Tuning a minibinder against a pyridoxamine 5'-phosphate oxidase domain protein

The starting design is a 63-residue minibinder that rests its first and third helices against the target, a pyridoxamine 5'-phosphate oxidase N-terminal domain-containing protein. Nothing here comes from a binding measurement; every structure and outcome is predicted.

Target sequence: MIDFSKFLKENLNGIFTTVENGKPKSRAFQFLFSDGKKVYFCTENNKAVYKQIKENPNVSFCTHKTDFSYVLSISGKATFVNDINLKTRALNEYPMLKEIFKTSDNPVFELFYVDVEEVDTFDFVNGSKKEKI

Starting binder sequence: LKPITFADAEEVLARAMRELEEAGRPVTAETVRREAYRYEPDYEDAAEFRFFVLTLLYIFFVN

Structure prediction before any mutation:
């Protein structure tokens, strides 16, 4: 089993891909935390990502070590959650989120998780690997 | 002087945002970038500092 939670914690920032009208859309995103199965992110409900996930929950997140020696992608379905404790955790762990949202009950603050269905990895020793969850 | 981490860049950016708000100035990608760049001399590599700061600005301020 690939420990994607550890890799994501060490390589927080990557490219998040959603579907809009059958086409991929990508932008830079930051991993927040994981419980080993669910991988958490946030957005604002006035952004395109929010609408795209609501209409099609299929998403992926790709990150890599700084030197690109190892690349990891997770894929699965996104679900929004209204969990004040997890939102509070996000603001406590991420100073920029605290400055953006101020309080965990900010009505534009949307927390979601990806139920990981597939992990893809690449490195120069083992090549491409795929693991279905 | 020290190397920057993403945790450091996040603290620098959070500070920049607070300072802008306290001064009554707009909080935008550009104003936050300019304010955050004032802390560049605290770090050993300017290009690395800018990469980390711009990465987070792109994530949080670009739609």
């Amino acid at each position: 089993m690939i420990d994607f939670s550890k890799f994501l914690k060490e390589n927080l920032n990557g490219i998040f891909t959603t579907v809009e009208n059958g086409k991929p859309k990508s932008r830079a995103f930051q991993f927040l935390f994981s419980d080993g199965k669910k991988v958490y992110f946030c957005t604002e409900n006035n952004k395109a990502v929010y609408k795209q996930i609501k209409e099609n929950p299929n998403v992926s997140f790709c990150t890599h070590k700084t030197d690109f020696s190892y690349v990891l992608s997770i894929s699965g379905k996104a679900t929004f959650v209204n969990d004040i404790n997890l939102k509070t955790r996000a603001l406590n762990e991420y100073p920029m989120l605290k400055e953006i949202f101020k309080t965990s009950d900010n009505p534009v603050f949307e927390l979601f998780y990806v139920d990981v269905e597939e992990v893809d990895t690449f490195d120069f020793v083992n090549g491409s690997k795929k693991e279905k969850i | 002087l020290k190397p920057i981490t993403f945790a450091d860049a996040e603290e620098v950016l959070a500070r920049a945002m607070r300072e802008l708000e306290e001064a009554g100035r707009p909080v935008t990608a550009e104003t936050v970038r300019r304010e955050a760049y004032r802390y560049e001399p605290d770090y050993e590599d300017a290009a690395e500092f800018r990469f980390f700061v711009l990465t987070l600005l792109y994530i949080f301020f670009v739609n």

On binder helix 1, E10, E11, L13, A14 and M17 cover the target's Y94, P95, M96, E99 and I100, while R18 and E21 form salt bridges with target E99 and K102, respectively. On helix 3, T55, Y58 and I59 meet the target's strand residues N13, A28, F29 and Q30, and L56 and F60 reach target M96. Every mutation is made in the binder, on the best design so far, called the template.

1. Q: What does N63->Q do at the binder's tail, where N63 just grazes target K47? A: Predicted binding is about the same, and the template stays. Q63 lies against target F29, but this contact appears to add little.

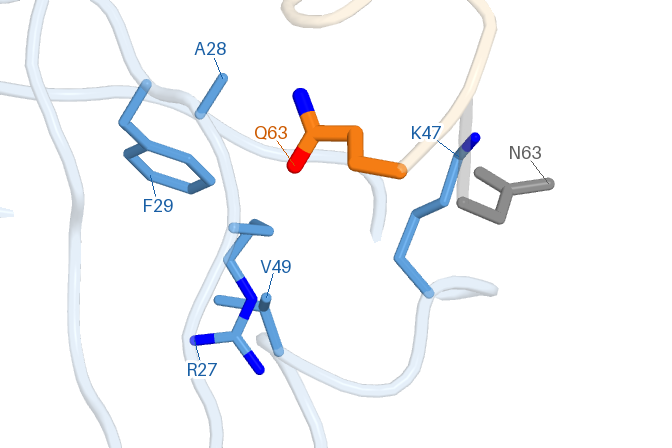
N63->Q, with the old side chain in gray, the new one in orange and target R27, A28, F29, K47 and V49 in blue. Here and below, any dashes link polar atoms that lie close in one sampled model; some don't hold up in repeat predictions, and the text doesn't count them.

2. Q: Binder E11 touches target P95, and I59 sits among target N13, A28, F29 and Q30. What follows from E11->I + I59->L? A: The design is predicted to bind worse and is dropped. It cannot be placed reliably on the target, so its contacts are unknown. The strand surface may prefer isoleucine's branching, but either mutation could be responsible.

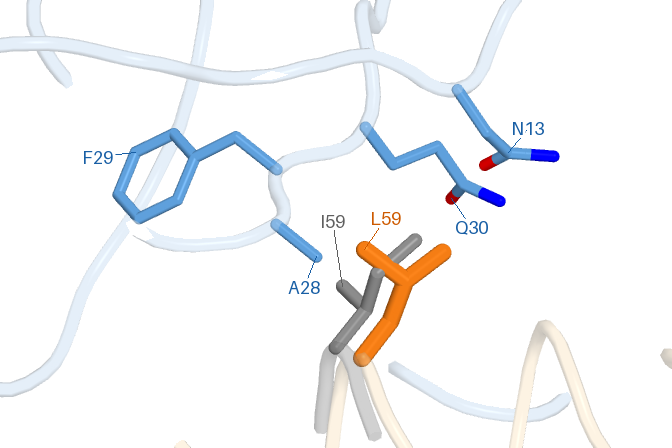
I59->L among target N13, A28, F29 and Q30.

3. Q: How does L13->F fare, given that L13 leans on target M96? A: The modelled interface deteriorates, and the template keeps leucine. No dependable bound arrangement emerges. A plausible reason is that the aromatic ring needs more room than the space beside M96 offers.

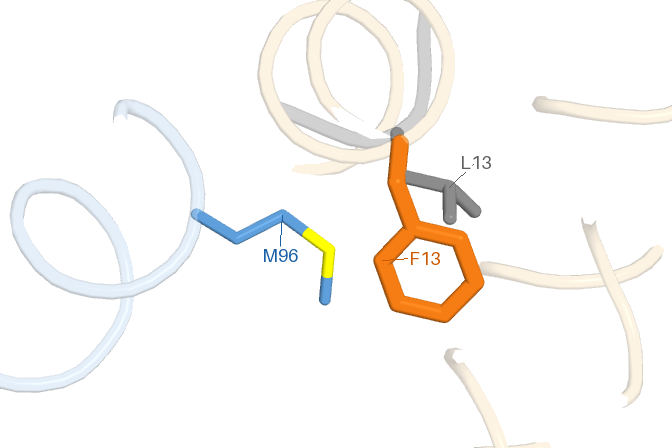
L13->F beside target M96.

4. Q: Binder E10 touches target Y94, P95 and M96 and hydrogen-bonds to the M96 backbone, while L56 also meets M96. What about E10->K + L56->N? A: This design is expected to be a weaker binder and is set aside. Its placement is uncertain. Reversing a charge and shortening a nonpolar side chain to a polar one could each disturb the fit around M96.

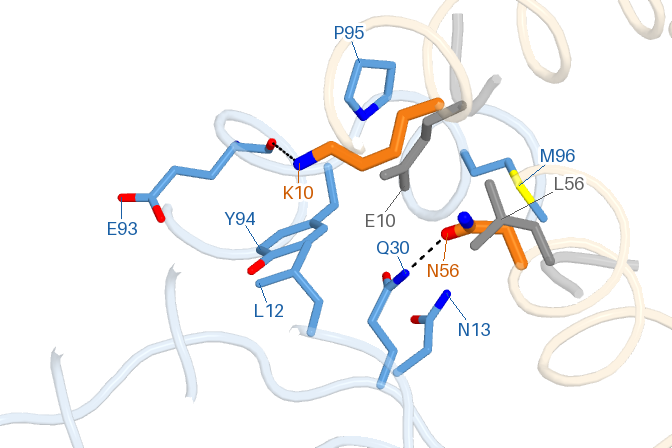
E10->K + L56->N near target N13, Q30, Y94, P95 and M96.

5. Q: Binder F60 nestles against target Q30, M96, L97 and I100. What is the effect of F60->H? A: The modelled interface improves, and this becomes the template. H60 keeps the three nonpolar neighbours and hydrogen-bonds to Q30. Binder E10 also gains a hydrogen bond to Q30, while losing touch with target Y94. Histidine probably suits this partly polar site by offering both a flat ring and hydrogen-bonding nitrogens.

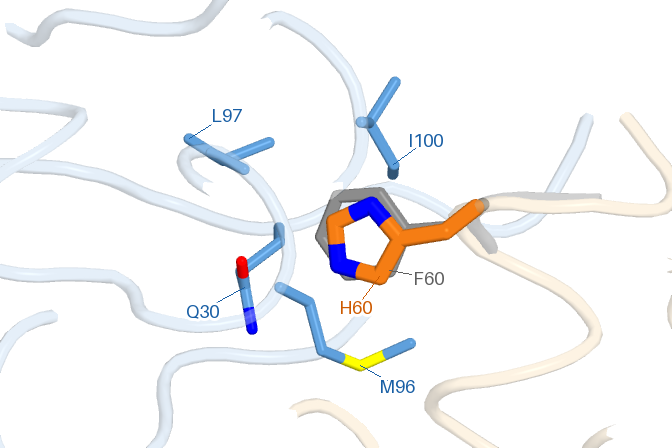
F60->H with target Q30, M96, L97 and I100.

6. Q: What happens with A14->K + I59->L, where A14 faces target P95 and I59 meets target N13, A28, F29 and Q30? A: The modelled interaction gets much weaker, so neither mutation is kept. There is no trustworthy bound structure to inspect. Both designs containing L59 have fared poorly, which casts suspicion on it, though a long lysine might also crowd P95.

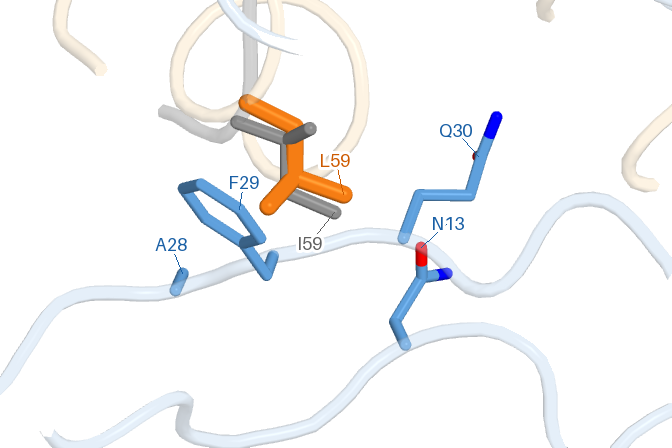
I59->L against target N13, A28, F29 and Q30.

7. Q: Binder K2 has no stable target contact. E10 and H60 both hydrogen-bond to target Q30 and flank target M96, with E10 also touching P95. How does K2->R + E10->Q + H60->F compare? A: It is predicted to diminish binding, and the template stands. Q10 retains the hydrogen bonds to Q30 and the M96 backbone but leaves P95. F60 touches Q30 without bonding to it. Either loss could explain the result.

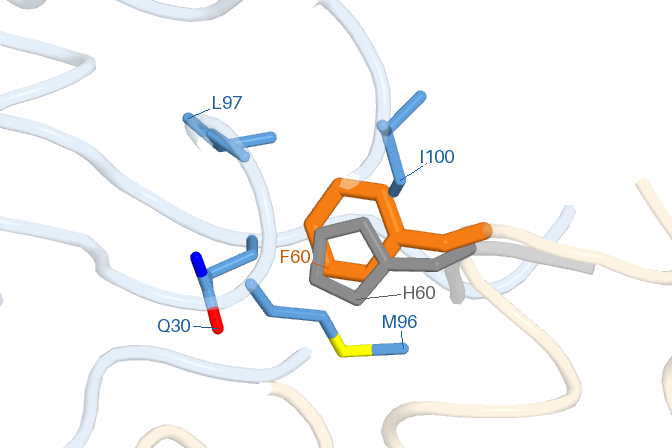
H60->F amid target Q30, M96, L97 and I100.

8. Q: Binder Y58 initially touched target A28 but has no lasting contact in the current template. What does Y58->E bring? A: The design is predicted to bind better and takes over as the template. E58 only brushes A28, so direct contacts do not explain the gain.

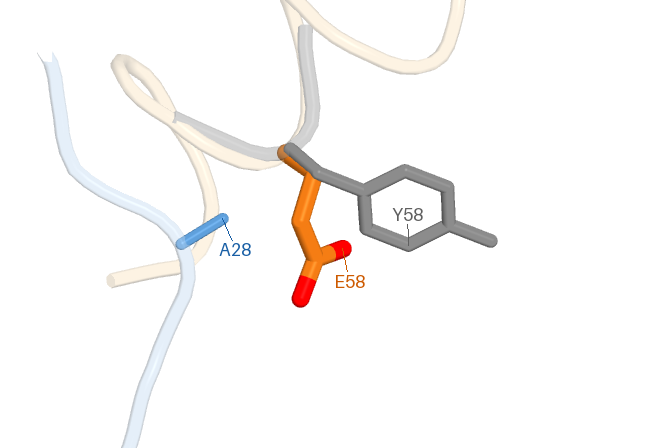
Y58->E next to target A28.

9. Q: Binder M17 spans target E99 and I100, and F61 now rests on target M96. What comes of M17->L + F61->V? A: The modelled interface deteriorates sharply, and the pair is discarded. L17 reaches only E99, V61 merely skims target K47 and M96, and binder L56 loses M96. The shorter, branched side chains probably leave the target's nonpolar patch less well covered, though their effects cannot be separated.

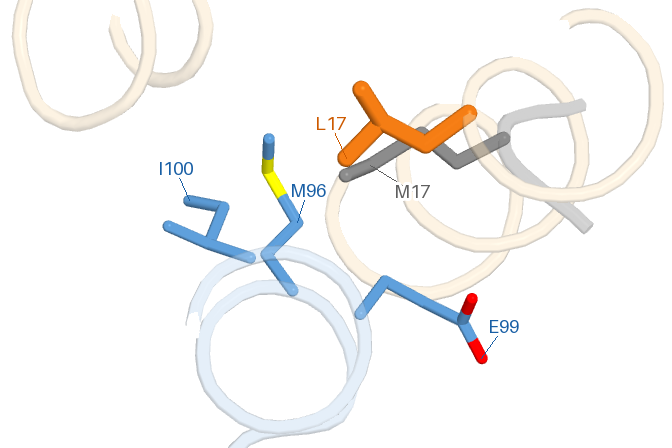
M17->L alongside target M96, E99 and I100.

10. Q: R34 and R38 on binder helix 2 make no persistent target contact, whereas H60 bonds to target Q30 and touches M96, L97 and I100. What does R34->E + R38->G + H60->F do? A: A weaker binder is expected, so the template is unchanged. E34 and G38 stay off the target, and F60 again lacks the Q30 hydrogen bond. That loss may matter, and glycine could also loosen helix 2.

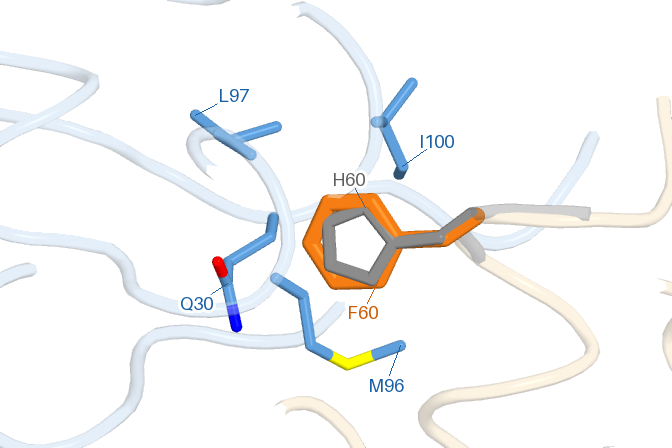
H60->F facing target Q30, M96, L97 and I100.

11. Q: Binder L56 and F61 both lie against target M96. How does L56->Y + F61->Q turn out? A: It is predicted to bind far worse and is not carried forward. The binder has no well-defined position on the target. Tyrosine may be too bulky here, or glutamine may remove useful nonpolar cover from M96.

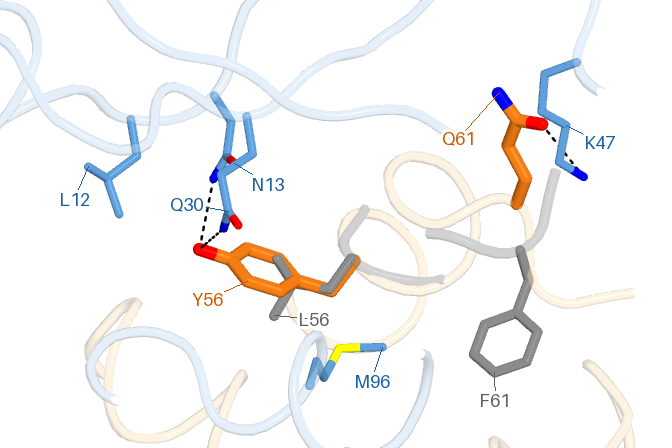
L56->Y + F61->Q with target L12, N13, Q30, K47 and M96.

12. Q: In this template, binder N63 touches target R27 and forms a backbone hydrogen bond with target K47. What about N63->Y? A: The modelled interaction gets weaker, and asparagine stays. Y63 still meets R27, but the K47 bond is gone, perhaps because the large ring shifts the tail.

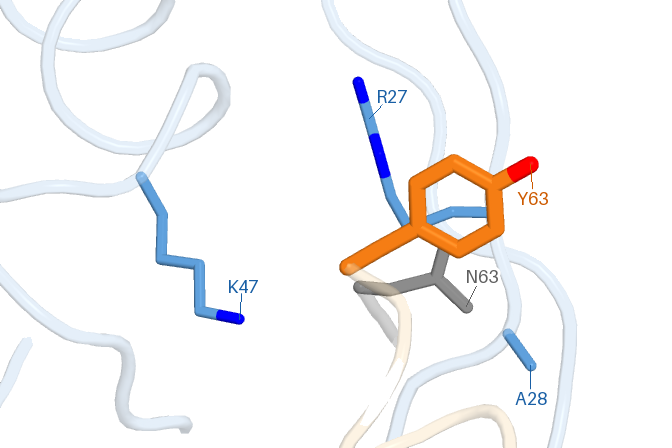
N63->Y near target R27, A28 and K47.

13. Q: What results from L13->S + R34->D, where L13 contacts target M96 and R34 has no regular partner on the target? A: The pair is predicted to boost binding, and both mutations enter the template. S13 still touches M96, binder A14 now reaches it too, and D34 remains outside the interface. A smaller residue at 13 may let helix 1 settle closer, consistent with the setback from phenylalanine, but D34 could contribute indirectly.

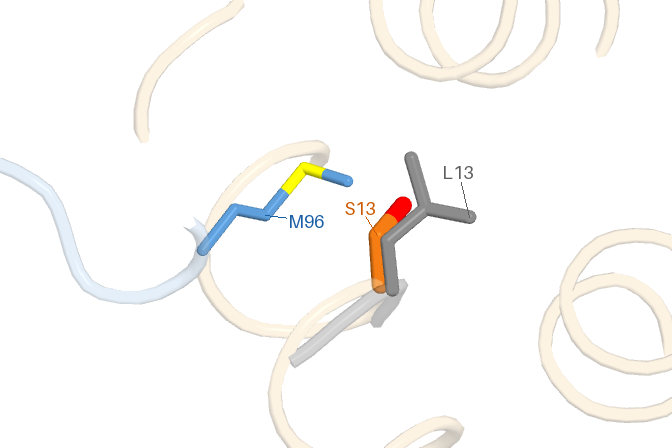
L13->S beside target M96.

14. Q: Binder F52 makes no consistent target contact, while L56 adjoins target M96. What is the effect of F52->K + L56->M? A: The modelled interface holds about level, and the template is retained. K52 finds no partner, and M56 keeps the M96 contact, suggesting that a flexible nonpolar chain can stand in for leucine.

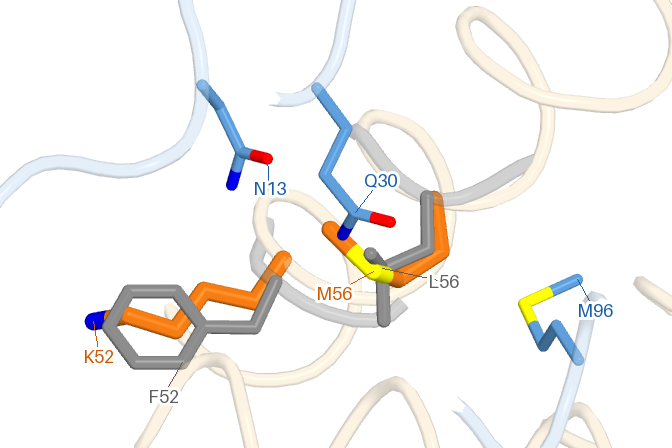
F52->K + L56->M with target N13, Q30 and M96.

15. Q: None of binder E35, F52 and V62 engages the target steadily. What does E35->Q + F52->K + V62->G do? A: The modelled interaction gets stronger, and all three join the template. Q35 and K52 remain unengaged, but the backbones of G62 and H60 now hydrogen-bond to target K47. Glycine's flexibility may let the tail turn toward that lysine, although no design tests it alone.

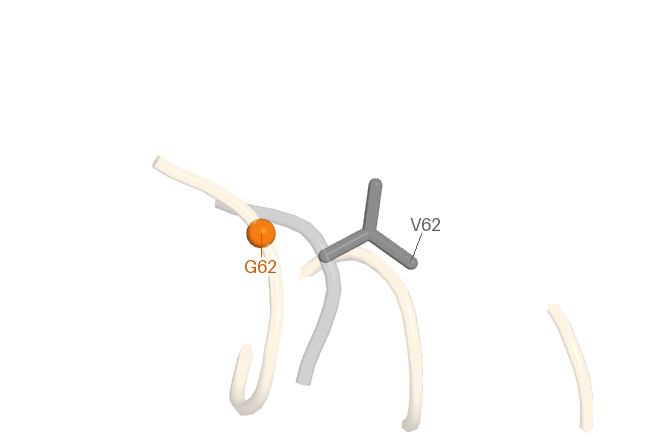
V62->G, with no target residue near enough to be drawn.

16. Q: How does M17->H fare, with M17 lying across target E99 and I100? A: This design is expected to be a weaker binder, so methionine remains. H17 touches only E99, and binder L56 slips off target M96. The same contacts vanished in the design with L17, suggesting that methionine's long, flexible chain helps seat the binder by reaching I100.

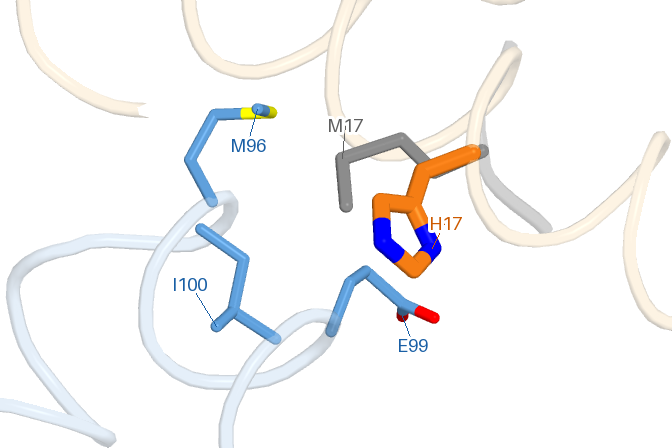
M17->H alongside target M96, E99 and I100.

17. Q: Binder E10 and A14 both touch target P95 and M96, E10 bonds to the M96 backbone, and M17 meets target E99 and I100. What follows from E10->R + A14->I + M17->I? A: The combination is predicted to diminish binding greatly and is rejected. R10 keeps only P95, I14 adds E99, and I17 trades I100 for M96. Binder F61 gains target I100, but E11, T55 and L56 lose target P95, N13 and M96, respectively. Such scattered changes suggest that the whole binder shifts, with no single mutation clearly to blame.

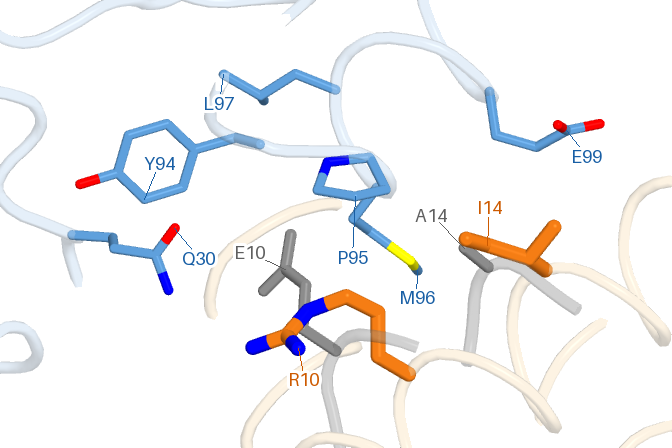
E10->R + A14->I around target Q30, Y94, P95, M96, L97 and E99.

18. Q: What does L56->K do, given that L56 sits against target M96? A: Predicted binding is essentially unchanged, and the template keeps leucine. K56 still touches M96 and adds hydrogen bonds to target N13 and Q30. The cost of drawing a charged group out of water may offset those bonds.

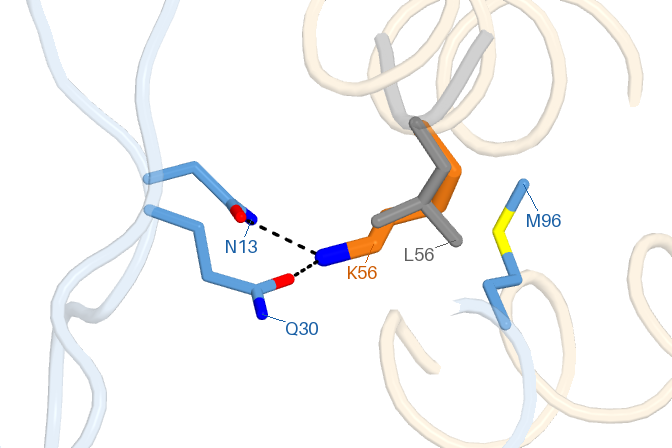
L56->K with target N13, Q30 and M96.

The best design overall is design 15, which carries L13->S + R34->D + E35->Q + F52->K + Y58->E + F60->H + V62->G. It is predicted to bind far better than the starting design, and its interface is modelled with confidence.

Final binder sequence: LKPITFADAEEVSARAMRELEEAGRPVTAETVRDQAYRYEPDYEDAAEFRFKVLTLLEIHFGN

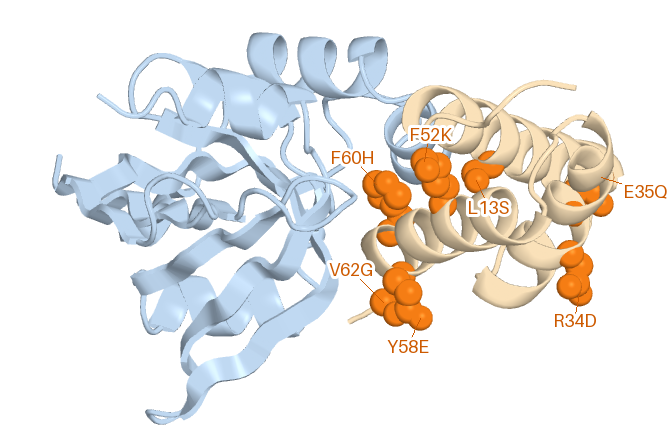
The final complex, with the target in pale blue, the binder in pale orange and side chains that differ from the start as orange spheres.

What, then, does this target want from a binder? The predictions favor a close fit around target P95 and M96, supplied by binder positions 10, 11, 13, 14, 56 and 60. On helix 1, that means glutamate at 10 to bond with the M96 backbone, small residues at 13 and 14, and methionine at 17 to reach target I100. The salt bridges from binder R18 and E21 persist, though no design tests them.

On helix 3, the predictions favor keeping isoleucine at 59 against the target's strands, and a leucine, methionine or lysine at 56 whose carbon chain can meet M96. Histidine is preferred to phenylalanine at 60, although its hydrogen bond to target Q30 is not seen in the final model. Glutamate is preferred to tyrosine at 58 for unclear reasons, and a flexible tail with glycine at 62 accompanies backbone bonds to target K47.

The predictions argue against phenylalanine at 13, histidine at 17 and tyrosine at 63, each tested alone. They also warn, less firmly because these mutations came in combinations, against a positive charge at 10, larger residues at 14, branched ones at 17, asparagine or tyrosine at 56, leucine at 59 and loss of the ring at 61.